Minibinder design against a Streptomyces phage tail assembly protein

An arginine stands out among the mostly hydrophobic residues lining the helical part of this binding site, which is bordered by loops. The target is a phage tail assembly protein from Streptomyces sp. AV19, or possibly one domain of it, and the binder is a 63-residue minibinder. All structures and binding effects here are computed, and none has been tested by experiment.

Target sequence: MSVAIVVSCTDLMDEAQREYGAVSLVTRTGAEVRLTNLLMLSPDRMKTARVLLGAVSKGAASELDEVMPQLRDLLLLVADRPEDLAAEMDEWPIGMYVRVINLWQDGTQVPEAPRSDS

Starting binder: SKLLRKLLGPKFAYLVFYFTGEDYVEKYGSRKEAMREFFYDYYDDDEEAEEAFEEMYEKYLNQ

This is the structural model for those sequences.
Amino acid sequence: MSVAIVVSCTDLMDEAQREYGAVSLVTRTGAEVRLTNLLMLSPDRMKTARVLLGAVSKGAASELDEVMPQLRDLLLLVADRPEDLAAEMDEWPIGMYVRVINLWQDGTQVPEAPRSDS
Amino acid sequence: SKLLRKLLGPKFAYLVFYFTGEDYVEKYGSRKEAMREFFYDYYDDDEEAEEAFEEMYEKYLNQ
Repeated sequence: MSVAIVVSCTDLMDEAQREYGAVSLVTRTGAEVRLTNLLMLSPDRMKTARVLLGAVSKGAASELDEVMPQLRDLLLLVADRPEDLAAEMDEWPIGMYVRVINLWQDGTQVPEAPRSDS
Repeated sequence: SKLLRKLLGPKFAYLVFYFTGEDYVEKYGSRKEAMREFFYDYYDDDEEAEEAFEEMYEKYLNQ
């Protein structure tokens, strides 16, 4: 007689979030904002992430000002406290977005392509 | 912009390919060739594109 394996989905979710990594930012006002891995986004947020990544990759024409809102929205999308992050990002120059995005992608696992099994 | 894509580095380019590259895979039929073509479109300089592609392919896709 086999004993059924019982697992907690809460525990599995917590394990996945730790495994995929995250980056914590401490804002200038002392708030702690966690930037999480794209793989831990809900399906609806994943769809938004794909749109934002596509827009950044295509680049709006030649203007850096056109890309900053997209980088801002990407960071807000992965933040656990987006209101605190939005307040922190007020008046950030483009260089701050670049530095924080680089920290975020270095501090989370970059997903590997799924293996194709036949 | 092109400068911004360079400042974000090749890991960001790989991230974009992973999440948005389905059309490339359908078009080229191979994930490796799709990724190469995506990187050539992402960068304006072919030497830079090939260098970034080789680095990211060896690190994340060539398993």

At the start, the binder's N-terminal loop lies against target L71, V98 and I101. Its first helix runs past target L53, L38 and the arginine, R50, while its third helix meets the target's C-terminal loop around V110. Every mutation is in the binder, and each mutant is built on and compared with the baseline, the best design so far.

Mutant 1. For this binder, the combination of F12R, R31K and Y42E is predicted to hinder binding. Originally F12 sits among target L53, V56 and I101, Y42 rests on target S57, and R31 is peripheral. The mutant cannot be placed reliably on the target. Putting a charge into the hydrophobic surroundings of F12 is the likeliest cause, though it is not tested alone. The baseline stays.

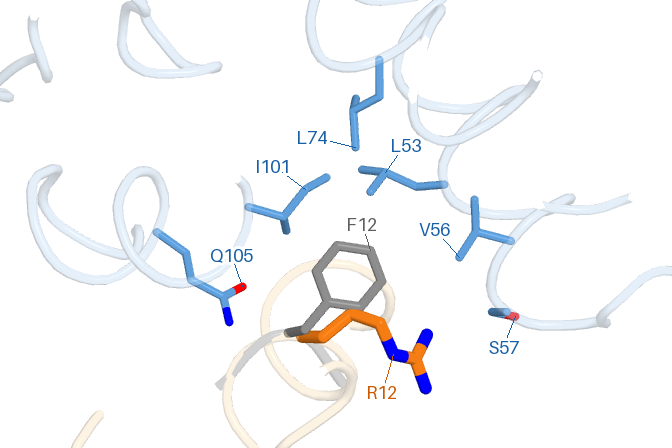
F12R overlaid on the baseline pose near target L53, V56 and I101, with the old side chain gray, the new one orange and target residues blue. In every panel, a dashed line is a polar contact in that particular model; only those that persist from model to model count as bonds in the text.

Mutant 2. Here V16I and T20I, both in the first helix, are examined. Predicted binding is essentially unaffected, and neither is kept. I16 meets target L53 and S57 just as valine does, and I20 adds target G54 to the existing contact with R50. Losses elsewhere, including the hydrogen bond from binder R5 to the target S57 backbone, may offset that gain.

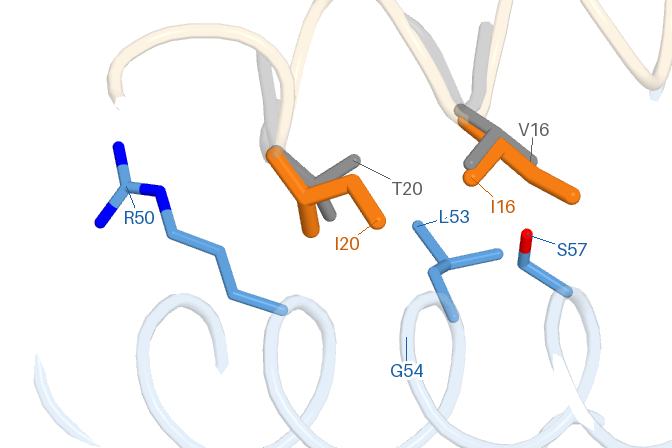
T20I and V16I with target R50, L53, G54 and S57.

Mutant 3. In this model, Y14K with V16D appears to leave the binder worse at binding the target. In the baseline, Y14 lies against target V110 and hydrogen-bonds to the P111 backbone, while V16 covers target L53 and S57. No dependable binding mode emerges for the mutant, which is dropped. A carboxylate would be costly to bury against leucine, but losing the tyrosine may also matter.

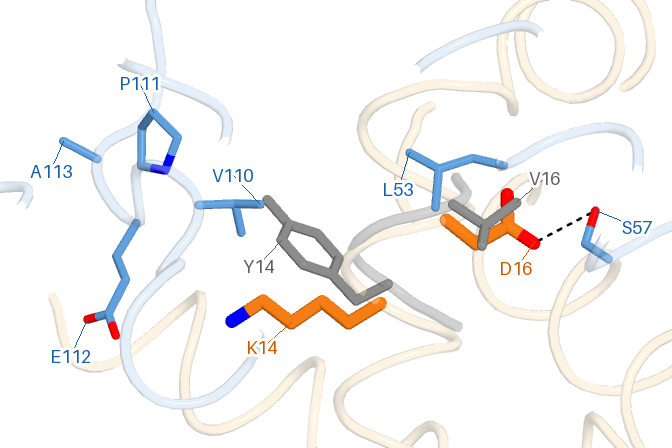
Y14K and V16D with target L53, S57, V110 and P111.

Mutant 4. The expectation is that K11N, Y18I and Y60V together weaken binding. All three original residues hold the target's C-terminal stretch: K11 at Q105 and V110, Y18 at P111 and E112, and Y60 at V110. Smaller side chains plausibly leave this stretch poorly covered, although the mutant's placement is too uncertain to show it. None is carried forward.

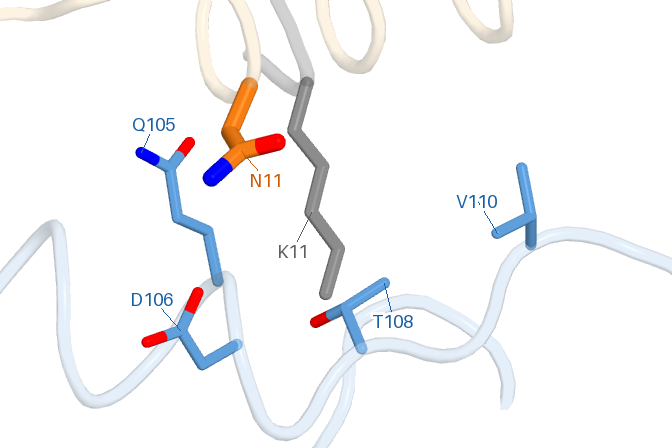
K11N with target Q105, D106, T108 and V110.

Mutant 5. For this binder, L8F is predicted to be binding-neutral. The loop leucine touches target V98 and I101, and phenylalanine also reaches L71 and N102. However, backbone hydrogen bonds with target Q105 and S57 disappear. The patch seems to accept a ring without rewarding it, so L8 stays.

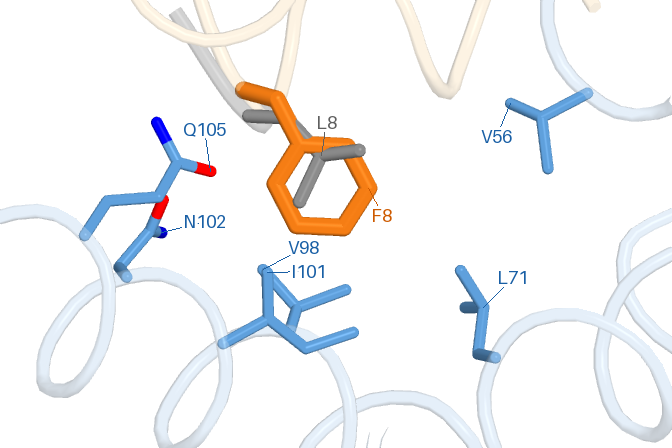
L8F with target L71, V98, I101, N102 and Q105.

Mutant 6. Here Y14H, F19Y and Q63N are examined. Modeled binding is enhanced, and all three enter the baseline. Y19 keeps the phenylalanine's contacts with target L38, M46 and L53, gives up R50 and P111, and hydrogen-bonds to the target Q109 backbone. Binder L15 also gains target L53 and Q109. H14 only grazes target V110, and N63 loses the glutamine's hold on target E112 and R115. The tyrosine hydroxyl is a plausible source of the gain, but its effect is not isolated.

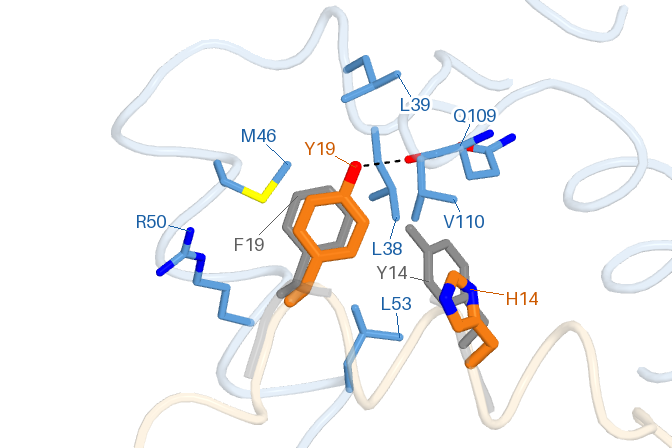
F19Y and Y14H with target L38, M46, L53, Q109 and V110.

Mutant 7. In this model, K11G, V25I and L61Y appear to leave the binder better at binding the target, and all are kept. Position 11 trades the lysine's hydrogen bonds to the target Q105 and D106 backbone for one from its own backbone to target Q109. Y61 lies against target E112, whereas the leucine hardly reaches the target, and position 25 stays off the interface. Binder H14 now bonds to target Q109 and L15 reaches target W104, suggesting that removing the lysine lets the helix settle closer.

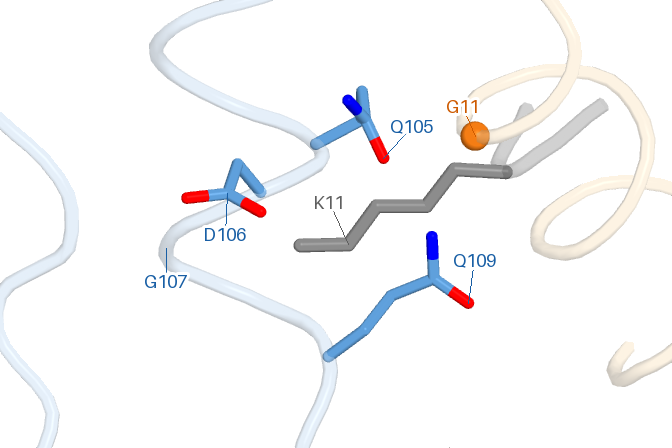
K11G with target Q105, D106, G107 and Q109.

Mutant 8. The prediction is that L8F, V16L and Y61L together weaken binding greatly. The baseline has L8 on target V98, V16 on target L53 and S57, and Y61 on target E112, but the mutant finds no convincing position. L8F alone was tolerated on an earlier baseline, which casts some suspicion on the other two without settling the cause. The set is discarded.

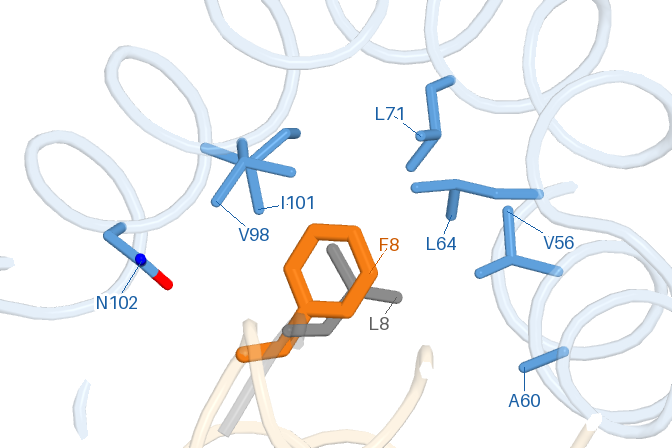
L8F with target L64, L71, V98, I101 and N102.

Mutant 9. For this binder, H14Y, T20L and Y61L are computed to hinder binding severely, and none is retained. Y14 forfeits the histidine's hydrogen bond to target Q109. L20 touches target L53 as well as R50, and L61 still meets target E112. Binder L15 loses target L38 and T108, so the first helix may be seated less well, though no single mutation can be blamed.

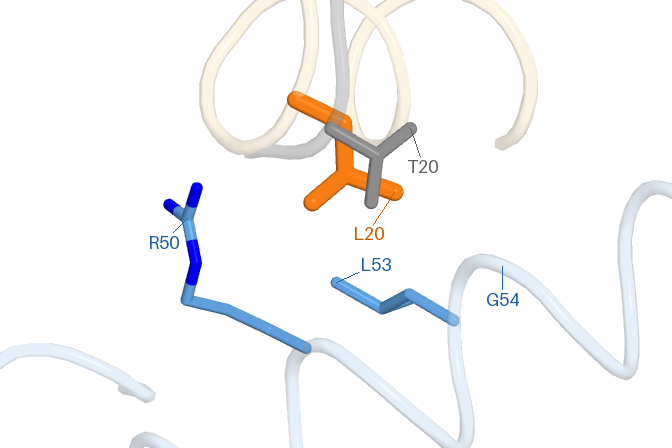
T20L with target R50, L53 and G54.

Mutant 10. Here L7D is examined. Predicted binding is enhanced by it, and it joins the baseline. Both side chains merely brush target V98 and N102. The gain in contacts comes at binder L3, which now forms a backbone-to-backbone hydrogen bond with target L64 and nestles against L64 and I94. Aspartate may suit this apparently exposed position and favor a loop shape that brings L3 in.

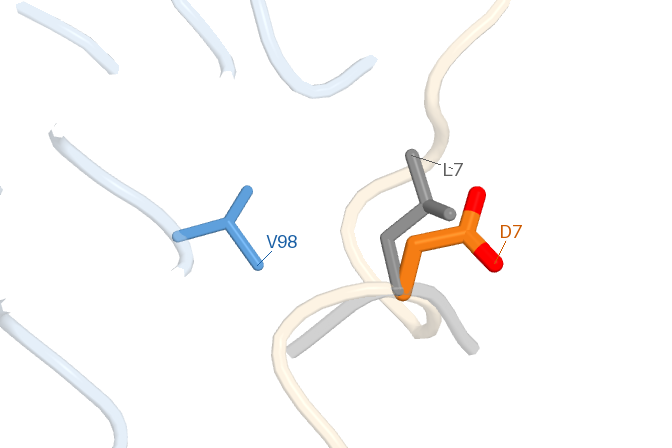
L7D beside target V98.

Mutant 11. In this model, L3I with L8Q appears to leave the binder far worse at binding the target. In the baseline, L3 holds target L64 and I94, and L8 fills the patch formed by target L64, L71, V98 and I101. The mutant has no trustworthy bound arrangement and is set aside. A polar amide in that greasy patch looks the more disruptive change.

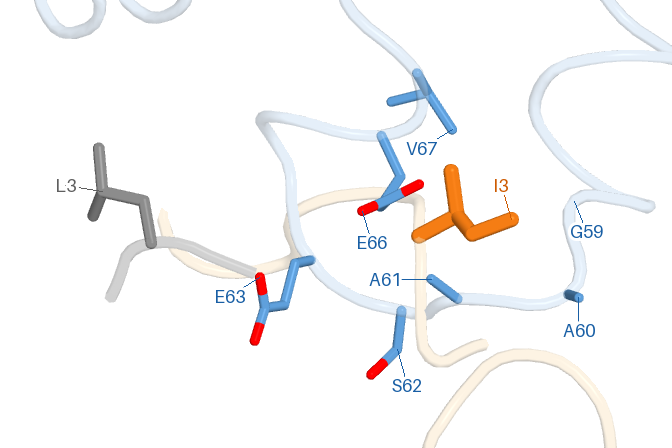
L3I overlaid on the baseline pose, with target A61, S62, E63 and V67.

Mutant 12. The expectation is that L3Q, L4V and Y60F weaken binding sharply. Q3 has no lasting contact with the target, position 4 shifts from target E63 to V67, and binder R5 loses its bonds to target V56 and S62. F60 still covers target Q109, V110 and P111 but lacks the backbone bond to E112. Most of the damage is in the N-terminal loop, probably because glutamine cannot anchor it. The baseline is unchanged.

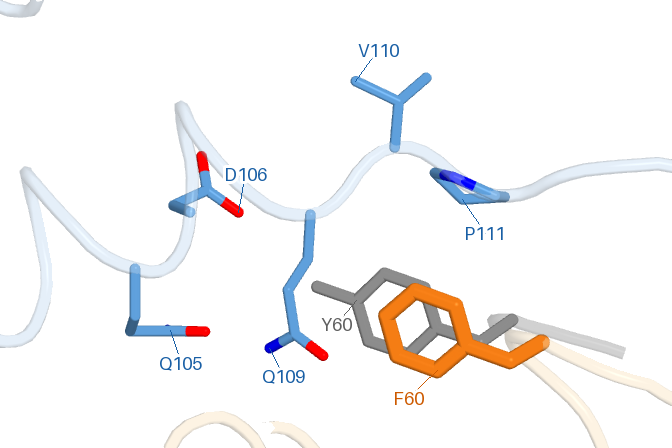
Y60F with target Q109, V110 and P111.

Mutant 13. For this binder, L3I alone is modeled as binding-neutral and is not adopted. Isoleucine keeps both the backbone bond to target L64 and the contacts with L64 and I94, so either aliphatic shape seems to serve. This points to L8Q as the main liability in mutant 11.

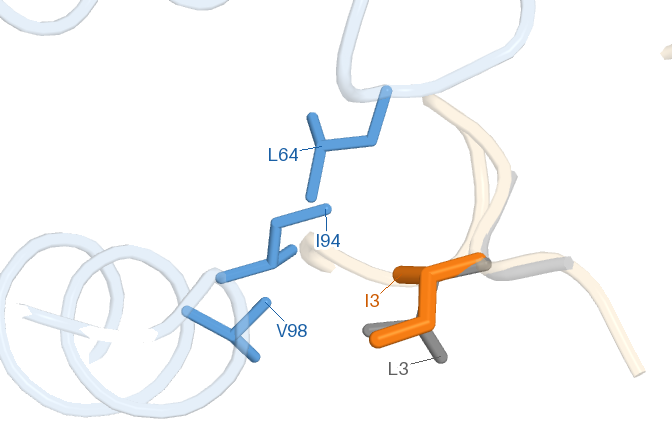
L3I with target L64, I94 and V98.

Mutant 14. Here L8I and V16I are examined. Computed binding is greatly enhanced, and both are carried forward. I8 retains target L64, L71, V98 and I101 and rests against N102 instead of hydrogen-bonding to it. I16 spans target L53 and S57, where the baseline valine reaches only L53. A snugger fit is plausible, but these modest changes do not fully explain the size of the gain. V16I brought no net benefit alongside T20I in mutant 2, so L8I or the changed background may matter.

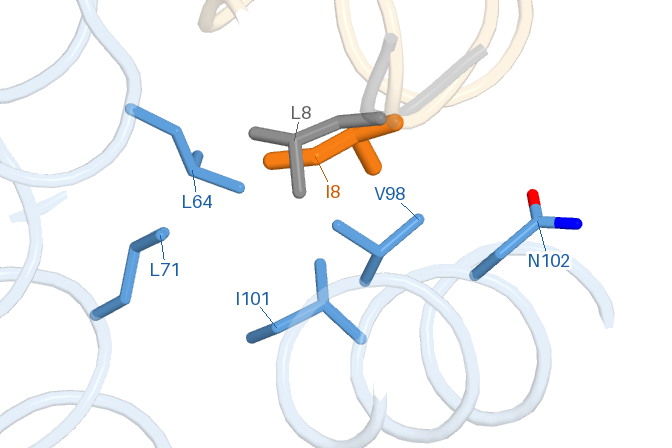
L8I with target L64, L71, V98, I101 and N102.

Mutant 15. In this model, L3W with N62L appears to leave the binder much worse at binding the target, and both are rejected. W3 touches target I94 and V98 but loses L64 and its backbone bond. The salt bridge from binder K2 to target E63 and the bond from binder R5 to target V56 also go. Position 62 is marginal either way, so the bulky indole probably pries the loop away.

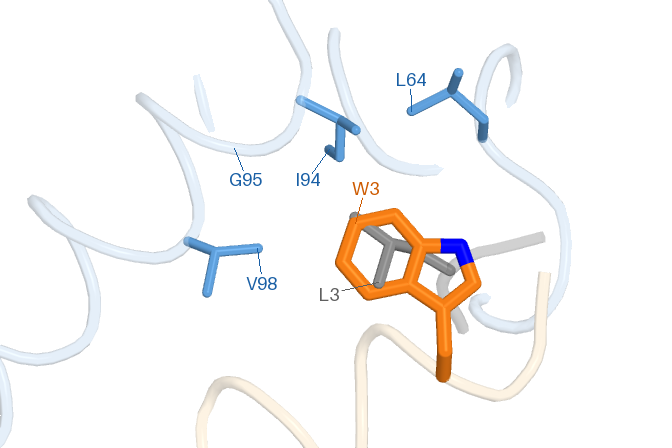
L3W with target L64, I94, G95 and V98.

Mutant 16. The prediction is that T20L weakens binding greatly, so T20 stays. Both residues touch target R50 and L53, and local contacts do not explain the drop. Farther off, binder I8, L15 and Y18 lose target N102, Q105 and V110 respectively, although the third helix gains polar contacts. Since isoleucine was tolerated in mutant 2, this spot may prefer a beta-branched side chain. T20L may also have contributed to the result of mutant 9.

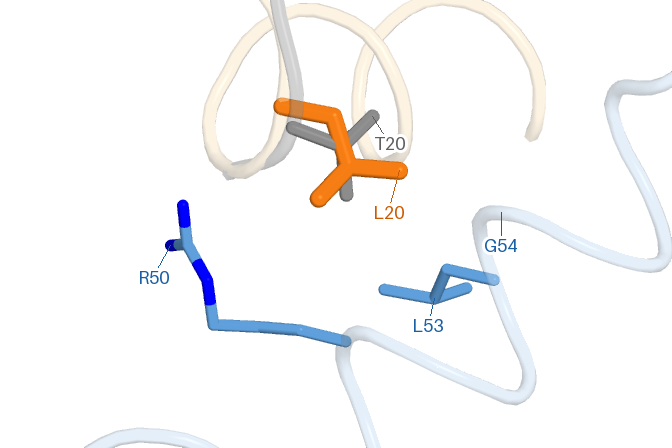
T20L with target R50, L53 and G54.

Mutant 17. For this binder, E58V is predicted to be binding-neutral and is not kept. This third-helix position has only a glancing contact with target A113 as either residue, leaving little to gain or lose.

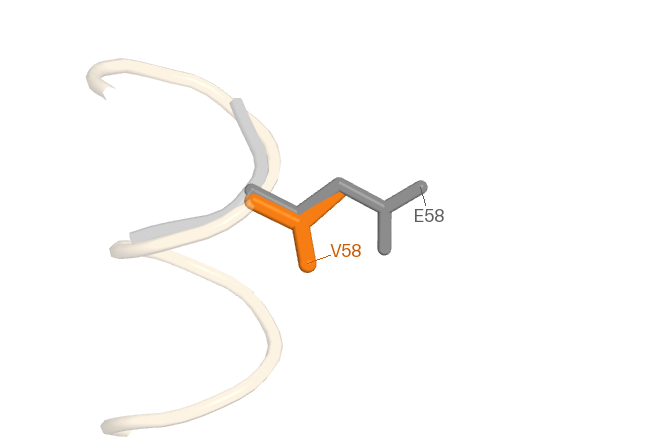
E58V, with no target residue close enough to be drawn.

The best design is mutant 14, which carries L7D, L8I, K11G, Y14H, V16I, F19Y, V25I, L61Y and Q63N. It has a confidently modeled interface and is predicted to bind far better than the starting binder.

Final binder: SKLLRKDIGPGFAHLIFYYTGEDYIEKYGSRKEAMREFFYDYYDDDEEAEEAFEEMYEKYYNN

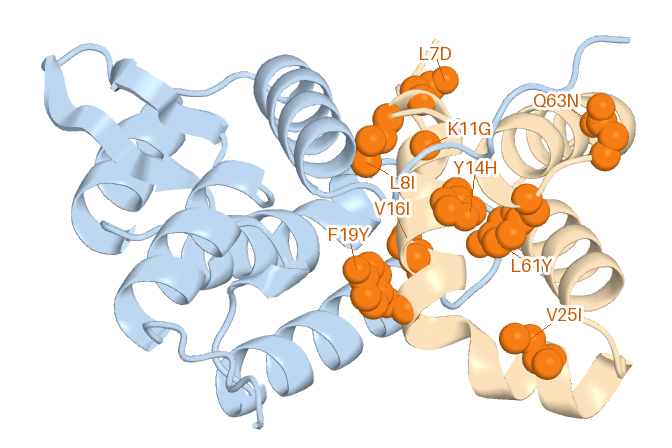
The final complex, with the target pale blue, the binder pale orange and side chains that differ from the start shown as orange spheres.

On this target, the predictions favor a hydrophobic core flanked by hydrogen bonds to the target's loops. The binder's N-terminal loop does best with leucine or isoleucine at position 3 against target L64 and I94, and an aliphatic residue such as I8 in the patch of target L71, V98 and I101. Aspartate suits position 7, while K2 and R5 tie the loop to target E63 and the V56–S57 backbone.

Along the first helix, binder F12, L15, I16 and Y19 cover the hydrophobic surface that includes target L38, M46, L53, I101 and W104. Binder G11 and H14 hydrogen-bond to target Q109, and T20 sits against target R50, which pairs with binder E22. The aromatic Y18 and Y60 cover the target loop around V110. Many of these preferences rest on combined mutations or on contacts alone.

The predictions argue most directly against leucine at binder position 20 and glutamine at 8. With less certainty, they disfavor glutamine or tryptophan at 3, charges at 12 and 16, and smaller replacements for the tyrosines at 18 and 60.